The starting design is a nanobody that sits against a largely helical face of its target, phosphoribosyl-ATP pyrophosphatase from Planctomycetota.

Target: MSQPREILESLERVVWERKNAPSEKSYTSRLFSEGVPAIGAKVTEEAGELVEAAARESVERVVCEAADLLYHMLVLLAFRAVPLSRVEDELARRFGISGLAEKASRTDTAGIGQSAGGKNDCSK

Starting nanobody: QVQLQESGGGLVQAGGSLRLSCAASGNTSRILIMGWYRQAPGKEREFVAGIYVNGLTIYADSVKGRFTISRDNAKNTVYLQMNSLKPEDTAVYYCAVIRSPGRGSIEIYVYWGQGTQVTVSS

Backbone model:
Amino acid sequence: MSQPREILESLERVVWERKNAPSEKSYTSRLFSEGVPAIGAKVTEEAGELVEAAARESVERVVCEAADLLYHMLVLLAFRAVPLSRVEDELARRFGISGLAEKASRTDTAGIGQSAGGKNDCSK
Amino acid sequence: QVQLQESGGGLVQAGGSLRLSCAASGNTSRILIMGWYRQAPGKEREFVAGIYVNGLTIYADSVKGRFTISRDNAKNTVYLQMNSLKPEDTAVYYCAVIRSPGRGSIEIYVYWGQGTQVTVSS
Repeated sequence: MSQPREILESLERVVWERKNAPSEKSYTSRLFSEGVPAIGAKVTEEAGELVEAAARESVERVVCEAADLLYHMLVLLAFRAVPLSRVEDELARRFGISGLAEKASRTDTAGIGQSAGGKNDCSK
Repeated sequence: QVQLQESGGGLVQAGGSLRLSCAASGNTSRILIMGWYRQAPGKEREFVAGIYVNGLTIYADSVKGRFTISRDNAKNTVYLQMNSLKPEDTAVYYCAVIRSPGRGSIEIYVYWGQGTQVTVSS
């Protein structure tokens, strides 16, 4: 059984494969060909749908919309050649994990945040 | 299906201004972004400006500070105010709309206008 972290890393690899070896029938390849306007449109849409789901829909819908948002964030990062690990490093810095270690010159305390989910059908 | 009608192109001297309009009709539900692309002779089409449904705007670096995109939601119309025009802005300008077919869809639909010529003489 894959760990949640391994699933995100696997998804990131698939996204980078689509960037580097485009297929005209691939949704992700179409996003890369259209660039930030299209990818940003999906990130913005999924963020709004996540907020709406949290406000007035089921937990299952929240999970689906969060997964959709996370996927499109990975596409946007890949478009700019930014690996997910750089985002994780910045989060660790903000929450004091890396900063505490640097300031104290002590054991590595970096935590890696986990996103919810696996892939599910997000229809109602 | 979305139909896009551009207008406002023409010939203008460098330093001048033009305002492009693009009216969207047909199935305008779930439009995510409306915007403009341009294509100069012998070059690839490039993004110029876009406005998301939430009002956020994005611009190509080459037009920032000179071009302003805006939208009239009641008319499903997007405008591009182009100021301080330069000869390198000469191109066919295409209106574009990206819409989502529905929630849970992993598709986007991109619609293009027929284009309007902008020519900036030196």

Numbering is sequential along each chain, not an antibody scheme. The binder's CDR1 and CDR2, with framework F47, cover target V36 to E49. CDR3 reaches target Y27 to E34 with one stretch and the acidic E57 and E65 with another. Nothing here is measured: structures and outcomes are all computed. Each mutant is built on, and compared with, the best design so far, the incumbent. Mutations are always in the binder.

Mutant L32H+S100R+I106P is classified as strongly affinity-reducing in the prediction. In the incumbent, L32 packs against target A41 and E45, S100 grazes K42 and E45, and I106 rests on Y27. The mutant has no reliable pose. A polar ring at 32, a positive charge near target K42 and a proline constraining CDR3 are all plausible liabilities.

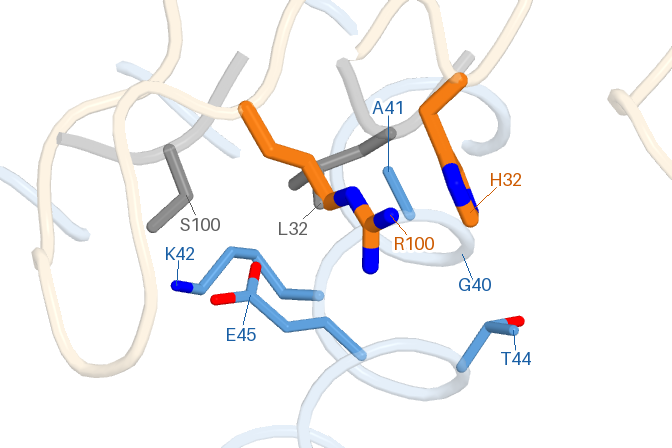
L32H+S100R beside target A41, K42 and E45, with old side chains gray, new ones orange and target residues blue. Each close-up shows one of several predicted models, with close polar atoms joined by dashes; only those that persist from model to model count as bonds in the text.

With R30H+N54S, the complex is predicted to be looser. Binder R30 forms salt bridges with target E45 and E49, while N54 only brushes T44. The mutant cannot be placed with confidence. Histidine is shorter than arginine and mostly neutral, so losing those bridges is the likelier, though unisolated, cause.

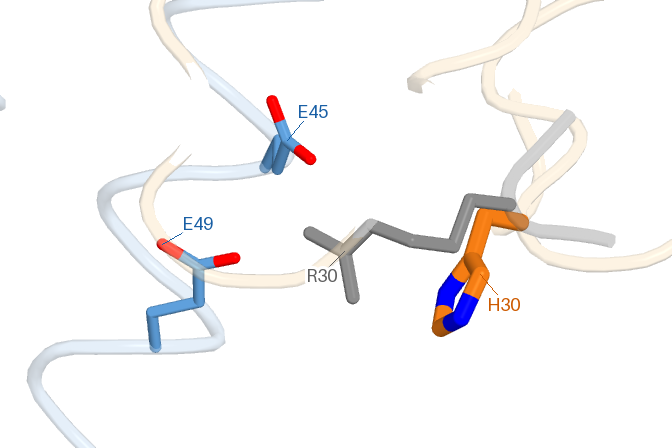
R30H beside target E45 and E49.

It would seem that L32F leaves predicted affinity lower. Leucine lies against target A41 and E45, and phenylalanine yields no dependable pose. Both are hydrophobic, so this single mutation suggests that the helix surface leaves too little room for a ring.

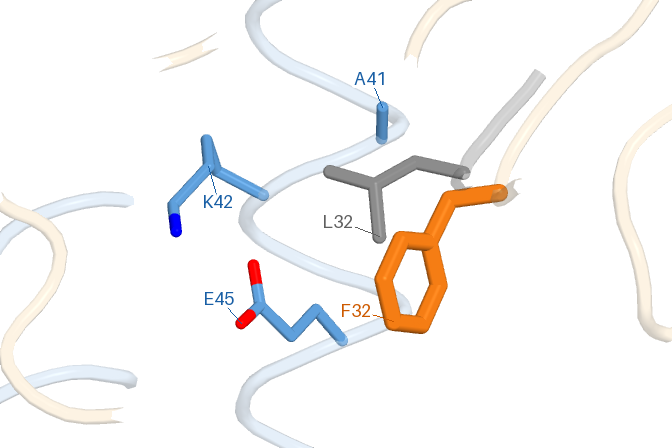
L32F beside target A41, K42 and E45.

Variant I33W shows a predicted gain in affinity. Tryptophan contacts target P37, as isoleucine did. Binder I98 now reaches P37 too, while F47 and I58 lose it. Aromatic faces stack well on proline, and the broad indole probably covers it better. I33W is carried forward.

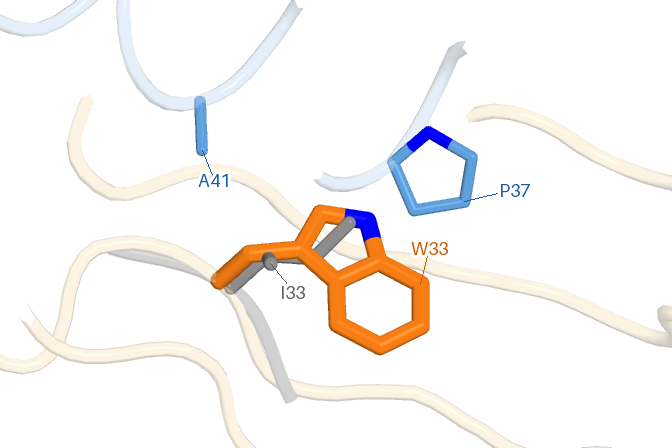
I33W beside target P37 and A41.

The calculations indicate that Y52T+V110T strongly disfavors complex formation. Binder Y52 hydrogen-bonds to the backbone of target V36 and lies across P37, G40 and A41, while V110 leans on E34. No trustworthy pose emerges. Small residues leave this helix face exposed to a flat ring, and threonine probably cannot span it, although V110T may share the blame.

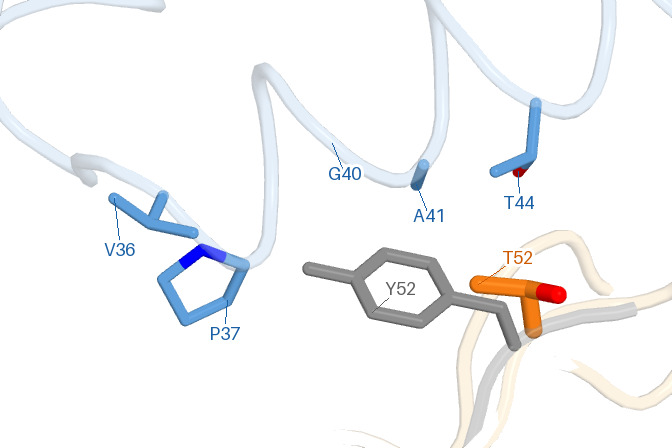
Y52T beside target V36, P37, G40, A41 and T44.

R30Y+Y52N+I108Y is predicted to underperform the incumbent by a wide margin. The mutations remove the charge that pairs with target E45 and E49, and the ring over G40. They also enlarge I108, which in the incumbent packs against target L31 and K42 and makes a backbone hydrogen bond with target R30. With the pose uncertain, any of the three could be responsible.

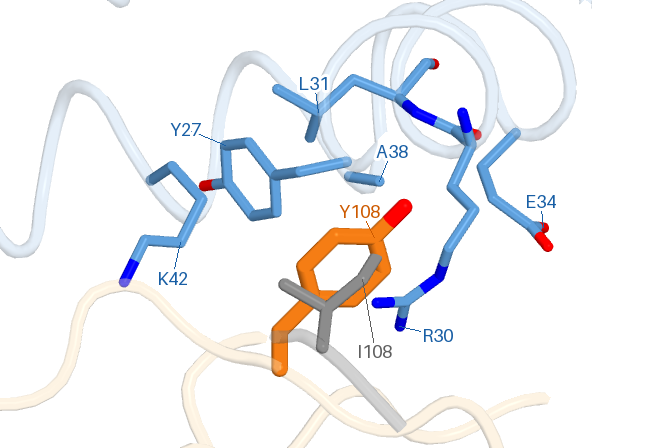
I108Y beside target Y27, R30, L31, E34, A38 and K42.

For Y52T+R103H+V110N, the computed classification is strongly affinity-reducing. Binder R103 lies along target E49 and forms salt bridges with E57 and E65, despite the like charge of R61 nearby. Histidine probably cannot bridge that acidic pair, and the Y52 ring and the V110 packing on target E34 are disturbed as well. The mutant finds no convincing placement.

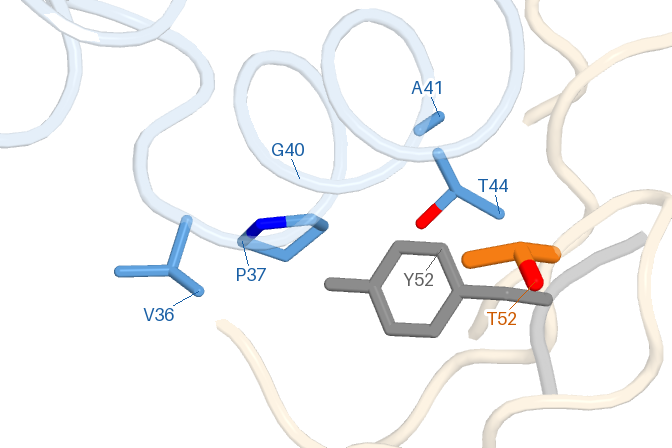
Y52T beside target V36, P37, G40, A41 and T44.

The complex bearing R30K+L32Y+Y52I is expected to be much looser. Its binding mode is unresolved. Lysine keeps the charge facing target E45 and E49 but lacks arginine's forked tip, tyrosine brings another ring against A41, and isoleucine cannot make a side-chain hydrogen bond to V36. The earlier L32F result makes crowding at 32 a reasonable suspect.

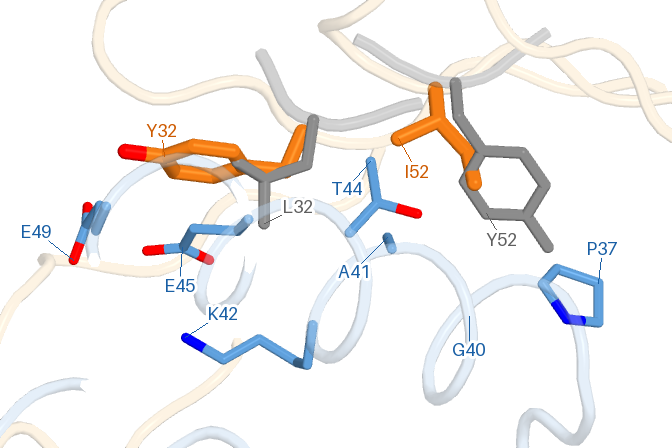
Y52I+L32Y beside target P37, G40, A41, K42, E45 and E49.

N54D+S105Q appears to leave modelled affinity much lower. Binder N54 and S105 make only glancing contact with target T44 and K42, respectively, yet the mutant has no credible pose. Such light contacts do not explain so large a loss.

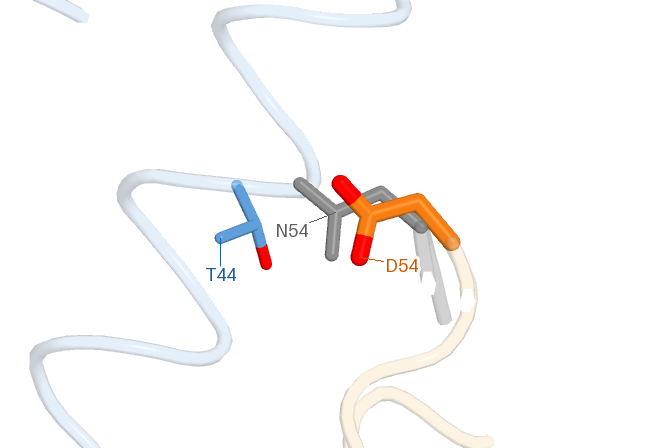
N54D beside target T44, with the mutant laid onto the earlier design's pose.

Variant R103Q+E107F gives a large predicted loss in affinity. Two charged anchors go at once: binder R103, paired with target E57 and E65, and binder E107, paired with target R30. Neither replacement can form a salt bridge, which may be why no firm pose is found.

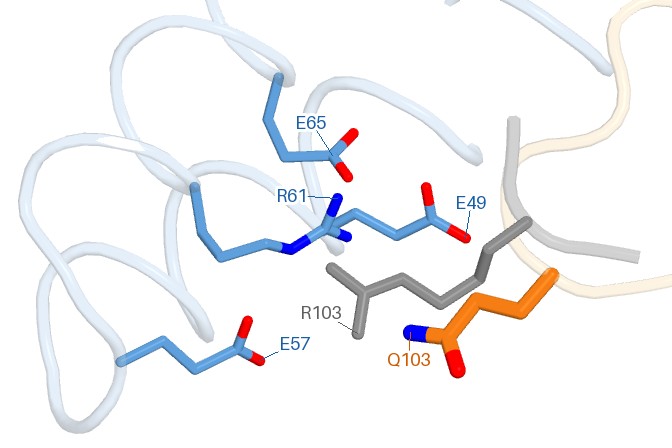
R103Q beside target E49, E57, R61 and E65.

By calculation, I106L+I108K strongly disfavors the complex. How the mutant would dock is unclear. Leucine is a mild change for the residue resting on target Y27. Lysine at 108, however, puts a positive charge where isoleucine packs against target L31 and K42, close to target R30, so repulsion is a plausible cause.

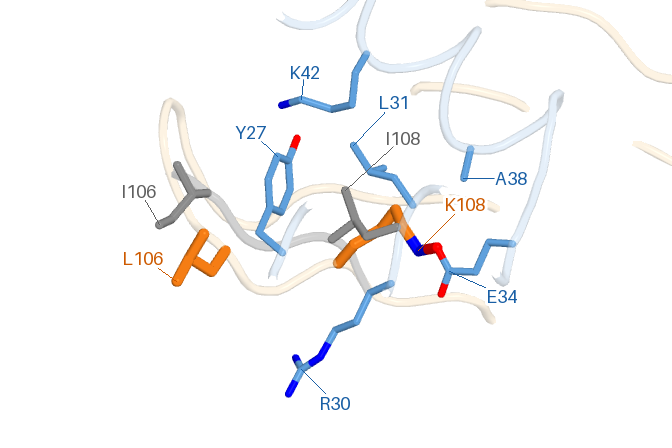
I108K+I106L beside target Y27, R30, L31, E34, A38 and K42.

S29F+V53R+I106M is predicted to outperform the incumbent. Position 29 has no lasting target contact before or after. V53 had none either, but R53 forms a salt bridge with target E45. M106 keeps target Y27 and adds Y71 and H72, as suits a long, flexible side chain among rings. Either new interaction could account for the gain, and all three mutations are carried forward.

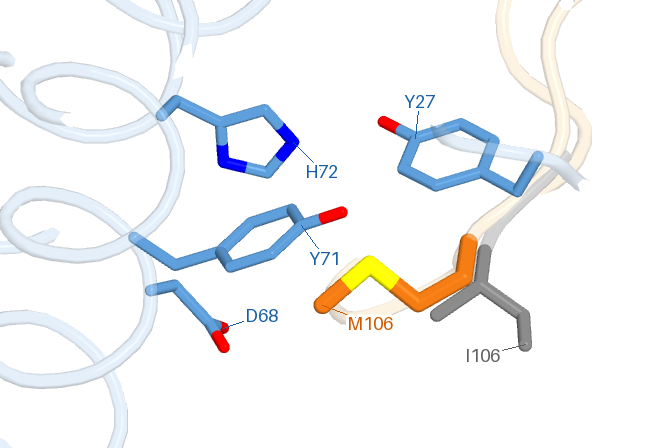
I106M beside target Y27, D68, Y71 and H72.

Mutant Y52H+R103K is classed as strongly affinity-reducing by prediction. Although it keeps a ring and a positive charge, it has no well-defined pose. Histidine may fall short of the target V36 backbone, and lysine may not engage E57 and E65 together. The two effects cannot be separated.

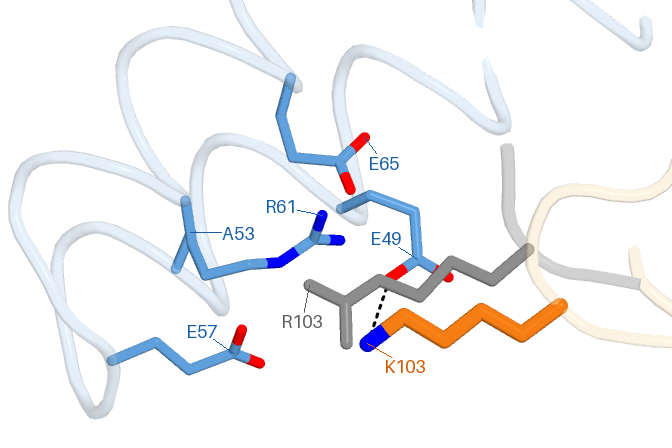
R103K beside target E49, A53, E57, R61 and E65.

With L32V+S100D, the complex is predicted to be tighter. The smaller valine retains leucine's contacts with target A41 and E45. S100 only skimmed target K42, whereas D100 forms a salt bridge with it, and binder I108 picks up target E34. The charge pair is an appealing explanation, but neither mutation is tested alone. Both are carried forward.

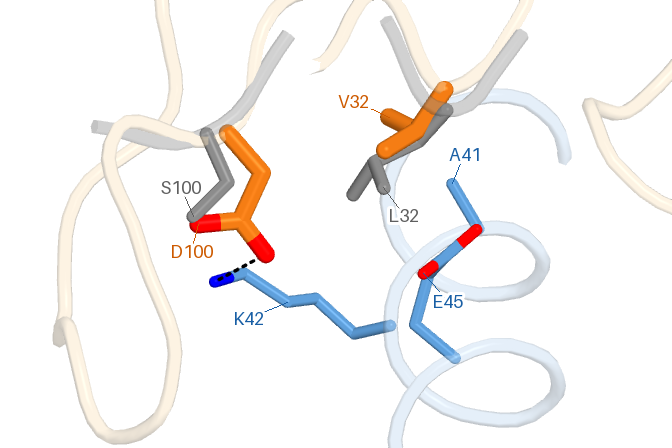
L32V+S100D beside target A41, K42 and E45.

It would seem that G104Q+I108N+V110Q leaves computed affinity far lower. Q104 loses glycine's faint touch on target D68, and Q110 loses valine's packing on E34. N108 merely grazes target L31, E34, A38 and K42, without the backbone hydrogen bond to target R30. Elsewhere, binder R103 lets go of E49 and E57, and S105 loses a backbone hydrogen bond with K42. The polar replacements appear to loosen much of CDR3, and the incumbent stays.

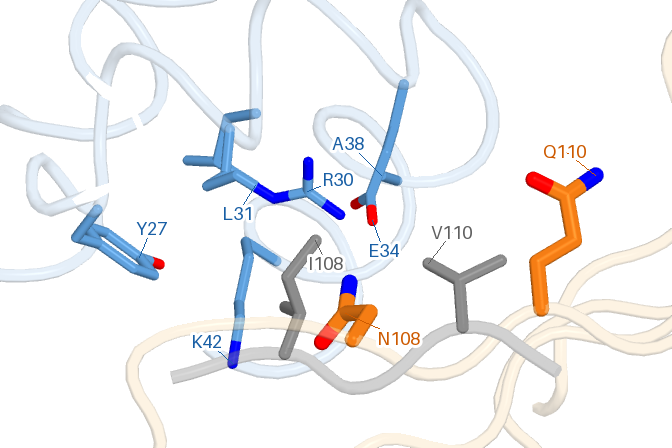
I108N+V110Q beside target Y27, R30, L31, E34, A38 and K42.

The best design overall carries S29F+L32V+I33W+V53R+S100D+I106M. It has a confidently modelled interface and is predicted to bind far better than the start.

Final nanobody: QVQLQESGGGLVQAGGSLRLSCAASGNTFRIVWMGWYRQAPGKEREFVAGIYRNGLTIYADSVKGRFTISRDNAKNTVYLQMNSLKPEDTAVYYCAVIRDPGRGSMEIYVYWGQGTQVTVSS

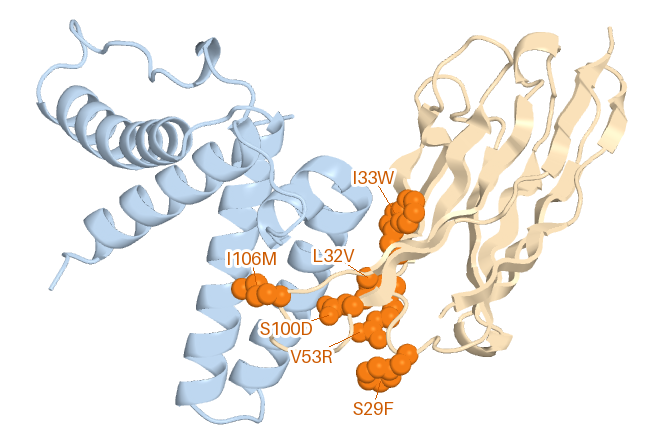
The whole final complex, with the target pale blue, the binder pale orange and side chains that differ from the start as orange spheres.

The predictions favor a binder that covers target V36 to A41 with aromatics, tryptophan at 33 and tyrosine at 52, supported by I98 and a compact aliphatic residue at 32. They favor matched charges around that patch: arginines at binder 30 and 53 for target E45 (R30 also reaching E49), arginine at 103 for E57 and E65, aspartate at 100 for K42, and glutamate at 107 for target R30. CDR3 does best with nonpolar packing, M106 on target Y27 and Y71, I108 on L31, E34 and K42, and V110 on E34.

The changes to avoid are rings at 32, replacement of binder R30, Y52 or R103, positive charge near target K42, and polar residues at 108 and 110. Only I33W and L32F are tested singly, so the other preferences are inferred from combined mutations and modelled contacts.